# Shaping a nanobody against a bacterial carrier domain-containing protein

A glutamate projecting from a helix was the landmark of the site on this target, a bacterial carrier domain-containing protein. All three binding loops of the starting nanobody (CDR1, CDR2 and CDR3) gathered around it. The structures and binding effects described here were all computed, not measured.

Target sequence: MTYSSEVPIERAGIIELITTSAQDVLQMRDGAGEQLPVLGEETRLIGQGAILDSLGLVSLIVEVEQRLSDELGINLILADERAMSQKRSPFRSIGALADYICDLIAEQGAHA

Starting nanobody: QVQLQESGGGLVQAGGSLRLSCTTSGFSKRYNLSSWFRQAPGEEREFVGAIYTYTGKTDYADSVEGRFTISRDNAKNTFYLQMNSLKTEDTAVYYCARGPPGLSPREPNGKNVVWGQGTQVTVSS

A model of the two together, with the target as the first chain:
Amino acid sequence: MTYSSEVPIERAGIIELITTSAQDVLQMRDGAGEQLPVLGEETRLIGQGAILDSLGLVSLIVEVEQRLSDELGINLILADERAMSQKRSPFRSIGALADYICDLIAEQGAHA
Amino acid sequence: QVQLQESGGGLVQAGGSLRLSCTTSGFSKRYNLSSWFRQAPGEEREFVGAIYTYTGKTDYADSVEGRFTISRDNAKNTFYLQMNSLKTEDTAVYYCARGPPGLSPREPNGKNVVWGQGTQVTVSS
């Protein structure tokens, strides 16, 4: 828990933000009338069973970064050297990405 | 543009039940955190509970947990507060609010939060 109350975050809210962003990316696909899969924190973003292709994943990351900035005033870069140096990719699932974002936000508050 | 309207308030005896509704007019996908607050005369606005539109995850104030349930009907752009086992201390004006899902449900302050006008709930003994 951070000491400041001005930028409190909830993992559940970050999950909601990522999940709805992923749903938006899926809906932009050709043939938007297709039935969308049910998404959740266990949903995979890379590897076997991933819901998005490479362009879709990039679109998701950009959308999440933009929403964090626009909606919460939080400026993060998610696809950088730190993300690439993780033992396990933070992009492996919606839950993993949410955890990574929450960690980055917490670090930002500690250094402010 | 985005507006919220509460309904379902009224007078009820202690131990009774009441269901509040909050309907959204105007659409914005950024409004995925849906919350209920209440304010008794002379007191500050108090968090009651919240629900996330897509995941359905809920959060409740300790004073209402087990008695109140929040649900949503996304097709109708409506979310609900089912209030059971009502007590006289539940008497208040109840407000709904919606905002970005990353905000704390207990303190949804900011430019992107929209509030309803409120509906009176009165619990008589």
């Amino acid at each position: 828990m951070t000491y400041s109350s001005e930028v409190p975050i909830e993992r559940a809210g970050i999950i909601e933000l990522i999940t709805t962003s992923a749903q938006d990316v899926l809906q932009m696909r050709d043939g938007a009338g297709e039935q969308l899969p049910v998404l959740g924190e266990e949903t995979r973003l890379i590897g076997q069973g991933a819901i998005l292709d490479s362009l879709g994943l990039v679109s998701l990351i950009v959308e999440v970064e933009q929403r964090l900035s626009d909606e919460l005033g939080i400026n993060l870069i998610l696809a950088d050297e730190r993300a690439m140096s993780q033992k396990r990719s933070p992009f492996r699932s919606i839950g993993a990405l949410a955890d990574y974002i929450c960690d980055l936000i917490a670090e930002q508050g500690a250094h402010a | 543009q985005v507006q919220l309207q509460e309904s379902g308030g009224g007078l009820v005896q202690a131990g009774g039940s009441l269901r509040l509704s909050c309907t959204t007019s105007g659409f914005s996908k950024r409004y995925n955190l849906s919350s209920w607050f209440r304010q008794a005369p002379g007191e500050e606005r108090e968090f009651v509970g919240a629900i996330y539109t897509y995941t359905g995850k809920t959060d409740y104030a300790d004073s209402v947990e087990g008695r109140f349930t929040i649900s949503r009907d996304n097709a109708k752009n409506t979310f609900y507060l089912q209030m059971n086992s009502l007590k006289t201390e539940d008497t208040a004006v109840y407000y709904c609010a919606r905002g970005p899902p990353g905000l704390s449900p207990r303190e949804p302050n900011g430019k992107n939060v929209v509030w309803g006008q409120g509906t009176q709930v009165t619990v008589s003994s």

Residues are numbered sequentially along each chain, not by an antibody scheme. Each step introduced mutations into the template, meaning the best design so far, and only a predicted improvement replaced it.

## Step 1: K29L

The K29L variant was predicted to bind the target far worse. In the template, Lys29 of CDR1 formed a salt bridge with the target's Asp24, whereas the variant could not be placed reliably on the target. Leucine offers a carboxylate neither charge nor hydrogen bonds, so the loss of a polar partner was the likely cause.

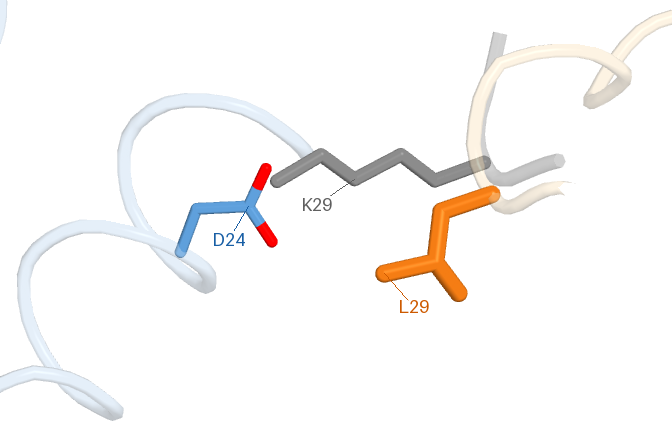
K29L laid onto the template's pose near target Asp24, with the old side chain in gray, the new one in orange and the target residue in blue. The close-ups each come from a single predicted structure, whose polar contacts are dashed; only those that persist from model to model count as bonds in the text.

## Step 2: Y52T, P105R and N112V

Y52T, P105R and N112V made what was likely a much poorer binder than the template. The binder's Tyr52 had lain against target Ala12, Gly13 and Glu16, its Pro105 against Glu10, and its Asn112 just within reach of Asp70 and Glu71. No dependable complex emerged. Threonine probably could not cover the helix as an aromatic ring did, although the other mutations may have shared the blame.

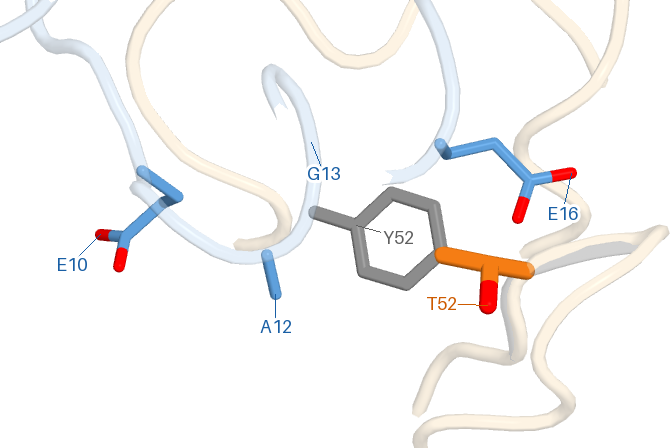
Y52T overlaid on the template's pose, with target Glu10, Ala12, Gly13 and Glu16.

## Step 3: T53L and Y54T

Given T53L and Y54T, the model expected improved binding, and both were carried forward. Binder position 53 kept its backbone hydrogen bond to target Glu16. Tyr54 had stretched across the target's Thr19, Thr20, Gln23 and Leu39. The shorter Thr54 gave up the distant contacts, kept Thr19 and its own backbone bond to Glu16, and added hydrogen bonds to Glu16 and Thr20.

Elsewhere, binder Arg30 gained a salt bridge with target Glu63 and settled against the like-charged Arg67. A hydroxyl held close to the helix plausibly helped, but neither mutation was tested alone.

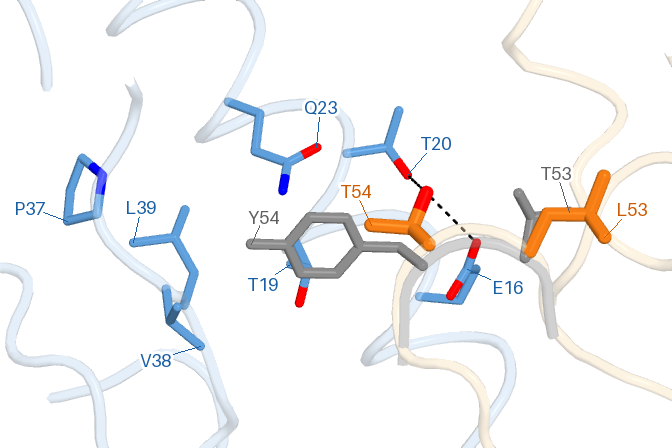
Y54T and T53L beside target Glu16, Thr19, Thr20, Gln23 and Leu39.

## Step 4: L103F

Swapped into the template, L103F boosted predicted binding and was kept. Leu103 in CDR3 had touched the target's Val7 and Leu72, and phenylalanine reached Ile9 as well. The larger ring seemed to cover this hydrophobic patch more fully, outweighing a lost contact between binder Pro105 and target Glu10.

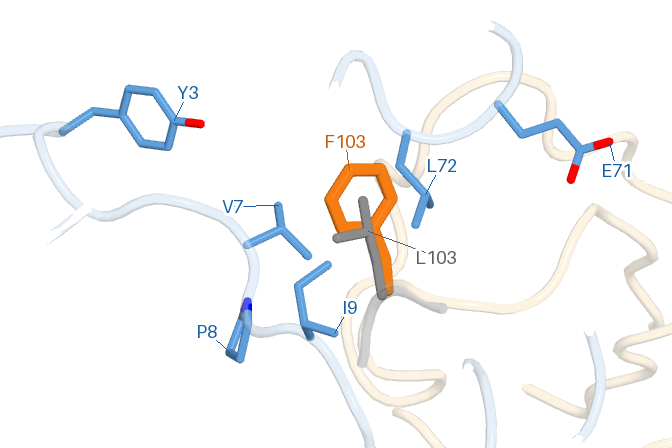
L103F among target Val7, Pro8, Ile9 and Leu72.

## Step 5: G102A and S104D

In this model, G102A and S104D appeared to leave the nanobody far worse at binding, with no credible docked arrangement. Its Gly102 and Ser104 had made backbone-to-backbone hydrogen bonds with target Glu10 and Pro8, respectively. Ser104 also rested against Glu10, so an aspartate there may have been repelled, though its effect could not be separated from the alanine's.

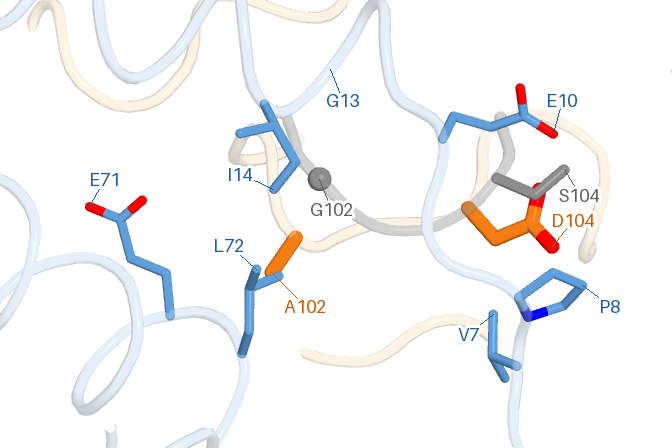
G102A and S104D superimposed on the template's pose, near target Pro8, Glu10, Gly13 and Ile14.

## Step 6: G102L

With G102L, the predicted association with the target seemed to hold, and the template stayed unchanged. Leucine preserved the backbone bond to target Glu10 and nestled among Ile14, Leu17, Leu68, Glu71 and Leu72.

Other contacts shifted too. Binder Arg30 traded target Glu63 for Asp70, Phe103 reached target Tyr3, Ser104 hydrogen-bonded to target Glu10, and Pro100 left target Glu71. The pocket evidently had room, but the contacts did not explain why filling it brought no gain.

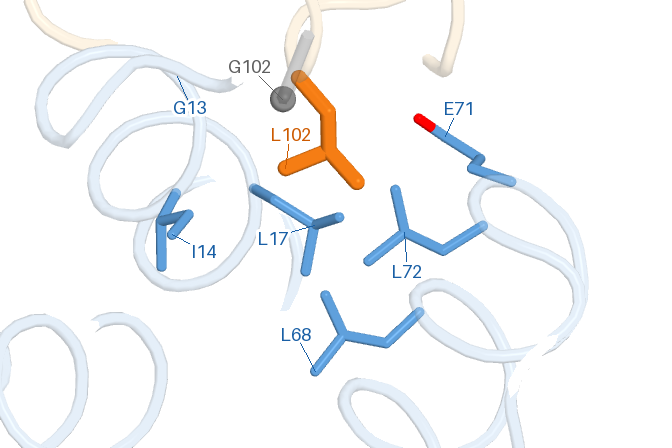
G102L surrounded by target Ile14, Leu17, Leu68, Glu71 and Leu72.

## Step 7: R30K, Y52L and G102E

The variant carrying R30K, Y52L and G102E was predicted to bind far worse, and its position on the target was uncertain. Binder Arg30 had engaged target Glu63 and Arg67, while Tyr52 had covered the helix around target Gly13. Glutamate at binder position 102 would point a charge toward a largely hydrophobic pocket bordered by target Glu71. Any of these changes could have been costly.

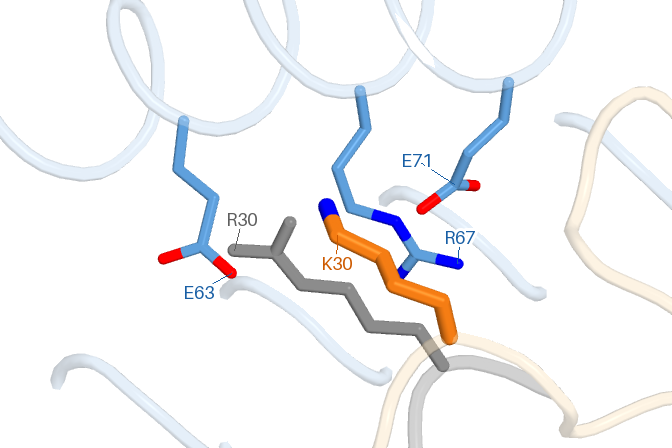
R30K laid onto the template's pose, with target Glu63, Arg67 and Glu71.

## Step 8: Y52R and T55V

Y52R and T55V gave a nanobody expected to be much poorer than the template, and no convincing complex formed in the model. Binder Thr55 had hydrogen-bonded to target Glu16 through both backbone and side chain. Valine has a similar shape but no hydroxyl, and arginine lacks the ring of Tyr52, so both mutations may have disturbed the fit around that glutamate.

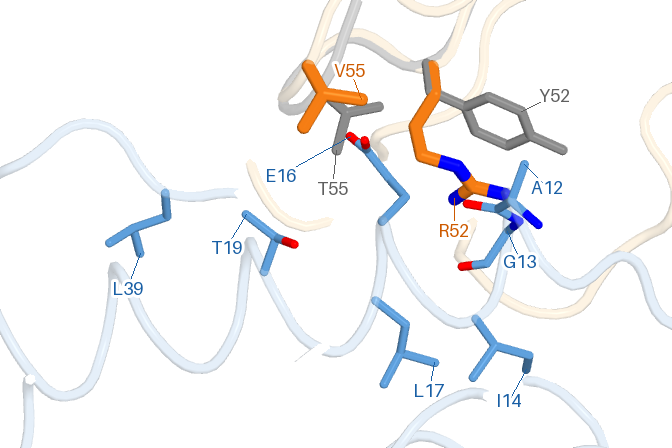
Y52R and T55V overlaid on the template's pose, beside target Ala12, Gly13, Glu16 and Thr19.

## Step 9: G102L, E107R and K111R

Given G102L, E107R and K111R, the model expected essentially unaltered binding, so none was adopted. Leu102 filled the same pocket as before. Binder Arg107 retained the glutamate's contact with target Val7 and added a hydrogen bond to the backbone of Glu6. Lys111 had only grazed target Asp70 and Glu71, and Arg111 found no lasting partner. Again, added contacts did not translate into a better prediction.

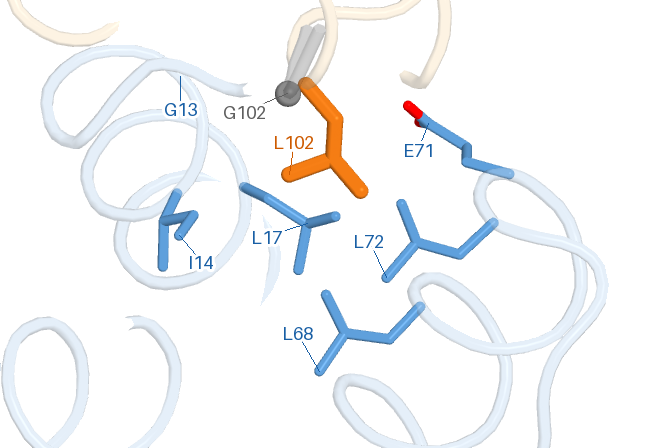
G102L with target Gly13, Ile14, Leu17, Leu68, Glu71 and Leu72.

## Step 10: Y52D and F103V

Introduced into the template, Y52D and F103V severely impaired modelled binding and left no trustworthy placement. Replacing binder Tyr52 with aspartate would put a negative charge near target Glu16. Valine would probably fall short of the span Phe103 had across target Val7, Ile9 and Leu72. Either could account for the decline.

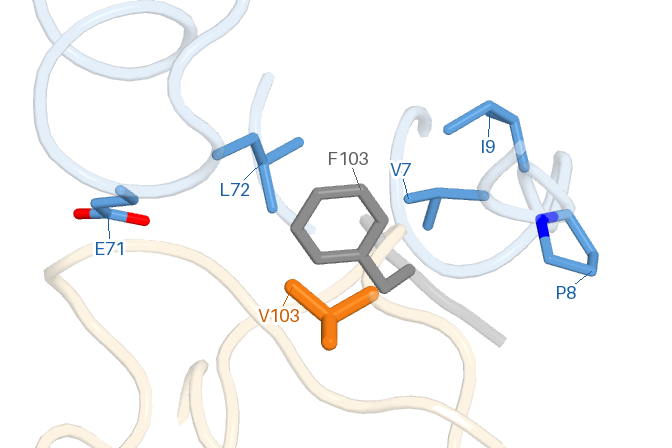
F103V near target Val7, Pro8, Ile9 and Leu72.

## Step 11: R30Q, P100D and F103L

In this model, R30Q, P100D and F103L appeared to leave the nanobody much worse at binding, without a well-defined complex. Glutamine removed the charge that Arg30 had paired with target Glu63. Aspartate replaced a proline lying against target Glu71, inviting repulsion, and F103L reversed the favorable mutation of step 4.

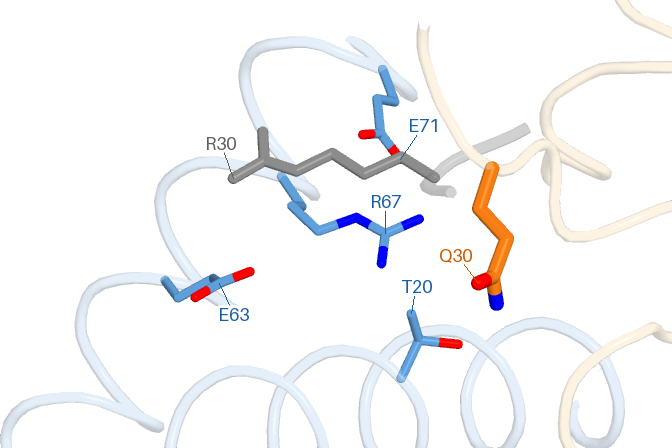
R30Q superimposed on the template's pose, with target Glu63, Arg67 and Glu71.

## Step 12: Y52V, T54R and N112H

With Y52V, T54R and N112H, the computed association seemed to deteriorate sharply, and the binder's orientation became uncertain. Its Asn112 had only brushed target Glu71, making the CDR2 mutations the likelier culprits. They removed the Tyr52 ring and put a long arginine where Thr54 had hydrogen-bonded to target Glu16 and Thr20.

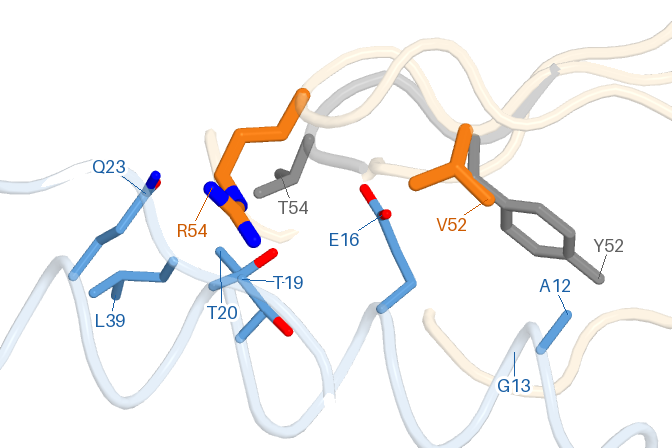
T54R and Y52V laid onto the template's pose, near target Ala12, Gly13, Glu16, Thr19 and Thr20.

## Step 13: N32S, G102L and E107Y

The variant with N32S, G102L and E107Y was predicted to bind better and became the template. Binder Ser32 kept the asparagine's hydrogen bond to target Glu16 but not the one to Thr20. Leu102 occupied its hydrophobic pocket, and Tyr107 lay against target Pro8 as well as Val7. Binder Ser104 gained a hydrogen bond to target Glu10, while Pro100 lost contact with target Glu71.

Because G102L alone had been neutral, the gain probably required N32S, E107Y or both, perhaps in concert with the leucine.

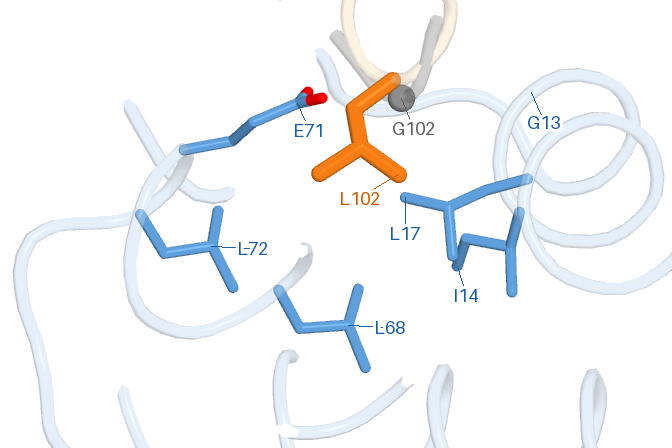
G102L amid target Ile14, Leu17, Leu68, Glu71 and Leu72.

## Step 14: Y52Q, T54H and P105N

Y52Q, T54H and P105N produced a far poorer predicted binder, which the model could not position with confidence. Binder Pro105 had scarcely met target Glu10. More plausibly, the damage came from losing both the Tyr52 ring and the small Thr54 side chain that bonded to target Glu16 and Thr20.

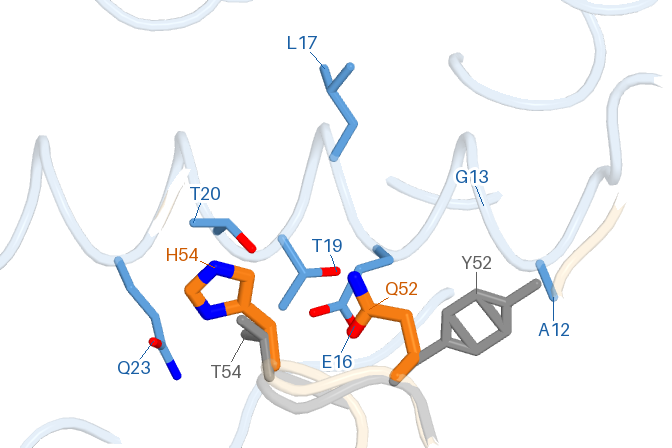
T54H and Y52Q overlaid on the template's pose, with target Ala12, Gly13, Glu16, Thr19 and Thr20.

## Step 15: Y107N and N109I

Given Y107N and N109I, the model expected diminished binding. Binder Tyr107 had covered target Val7 and Pro8, but asparagine only skimmed Val7, and binder Ser104 also stopped packing against Pro8. Ile109 made firmer contact with Val7, while binder Thr55 and Pro100 picked up target Ile15 and Glu71, respectively. These additions apparently did not compensate for uncovering the target's proline.

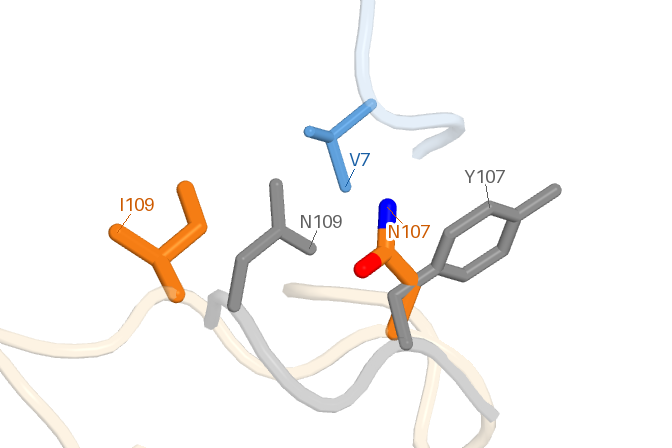
N109I and Y107N beside target Val7, with the old binder laid onto the new pose.

## Step 16: L53H, P101N and N109P

Swapped into the template, L53H, P101N and N109P greatly impaired predicted binding. Binder position 53 lost its backbone hydrogen bond to target Glu16. Asn101 still touched Glu16 but exchanged the proline's packing against target Leu17 for a hydrogen bond to Arg67. Binder position 109 lost its faint contact with target Val7. Removing one proline and adding another may also have reshaped CDR3.

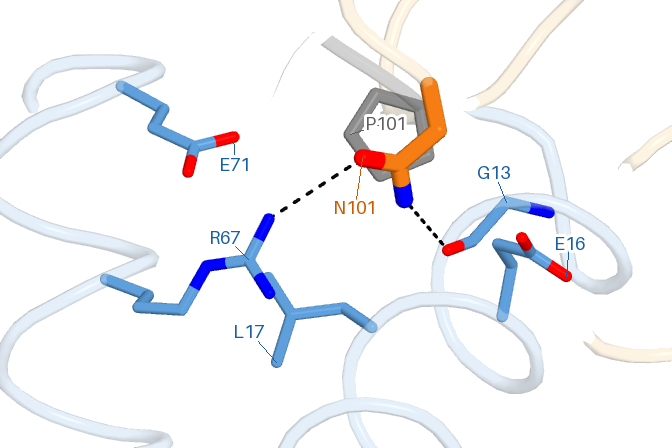
P101N among target Glu16, Leu17, Arg67 and Glu71.

## Step 17: K29N

In this model, K29N appeared to leave the nanobody no better or worse at binding, so Lys29 stayed. Asparagine replaced the salt bridge to target Asp24 with a hydrogen bond and also touched Thr20. Taken with the leucine of step 1, on an earlier template, this suggested that the position needed a polar partner for Asp24 more than a positive charge.

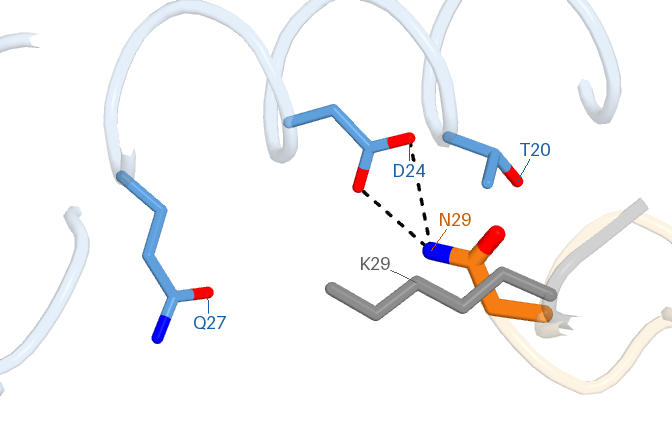
K29N near target Thr20, Asp24 and Gln27.

## Step 18: R30T

With R30T, the modelled association seemed to hold, and the template kept Arg30. By then this arginine formed a salt bridge with target Asp70 while lying against the like-charged Arg67. Threonine retained only the Arg67 contact. Losing an attraction and a repulsion together may have left the balance unchanged.

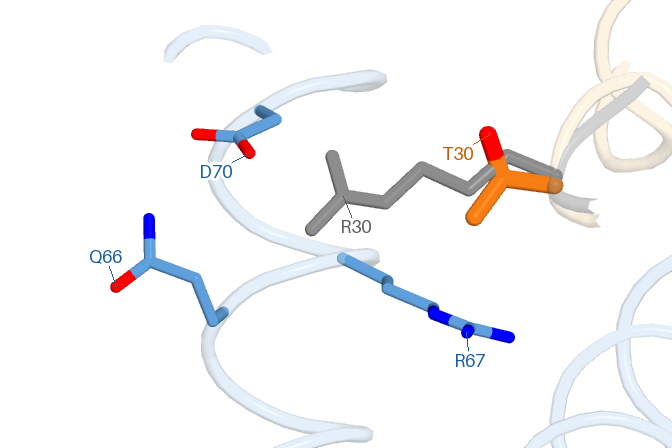
R30T beside target Gln66, Arg67 and Asp70.

## Step 19: F103G, S104N and Y107Q

The variant combining F103G, S104N and Y107Q was predicted to bind worse. The original residues had lined the target loop from Val7 to Glu10, and none of their replacements stayed in contact with the target. Binder Leu102 gained contacts with target Gly13 and Glu71 but lost Leu68 and its backbone bond to Glu10. CDR3 seemed to have peeled away from the loop.

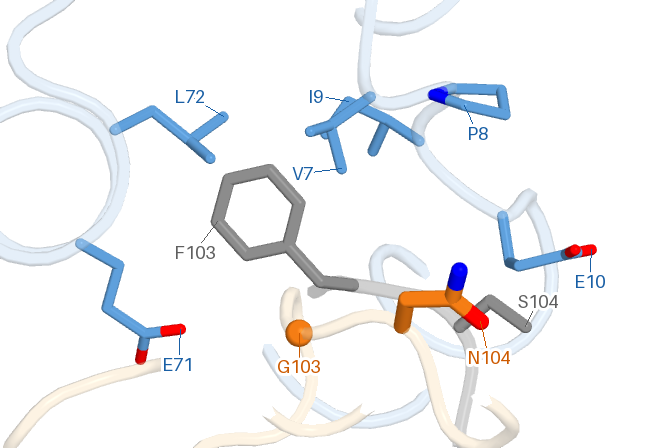
F103G and S104N with target Val7, Pro8, Ile9 and Glu10.

## The final design and what the predictions favor

The best design was the template from step 13, carrying N32S, T53L, Y54T, G102L, L103F and E107Y. It was predicted to bind far better than the starting nanobody, with a confidently modelled interface.

Final nanobody: QVQLQESGGGLVQAGGSLRLSCTTSGFSKRYSLSSWFRQAPGEEREFVGAIYLTTGKTDYADSVEGRFTISRDNAKNTFYLQMNSLKTEDTAVYYCARGPPLFSPRYPNGKNVVWGQGTQVTVSS

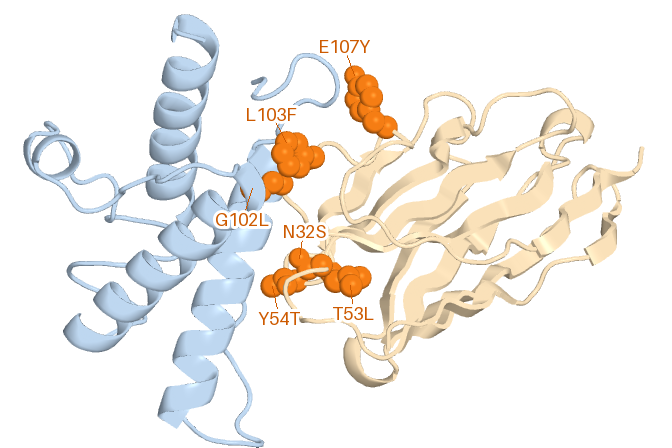
The whole final complex, with the target in pale blue, the binder in pale orange and the side chains that differ from the start as orange spheres.

The predictions favor a binder that surrounds target Glu16 with hydrogen bonds, from the backbone of binder residues 53 to 55 and from small hydroxyl-bearing side chains at 32, 54 and 55. Binder Tyr52 and Pro101 supply packing against the same helix. Every variant lacking Tyr52 fared far worse, although it was never mutated alone.

Along the target loop from Val7 to Glu10, the predictions favor backbone pairing through binder positions 102 and 104, an aromatic ring at 103 and probably another at 107. Leucine at 102 fits the adjoining hydrophobic pocket, though it brought no gain by itself. In CDR1, position 29 appears to need a polar partner for target Asp24, while position 30 can do without its charge.

The changes to avoid are a hydrophobic residue facing target Asp24 and, judging from combined mutations, bulky side chains at binder position 54, loss of the aromatic contacts, and new negative charges near target Glu10, Glu16 or Glu71.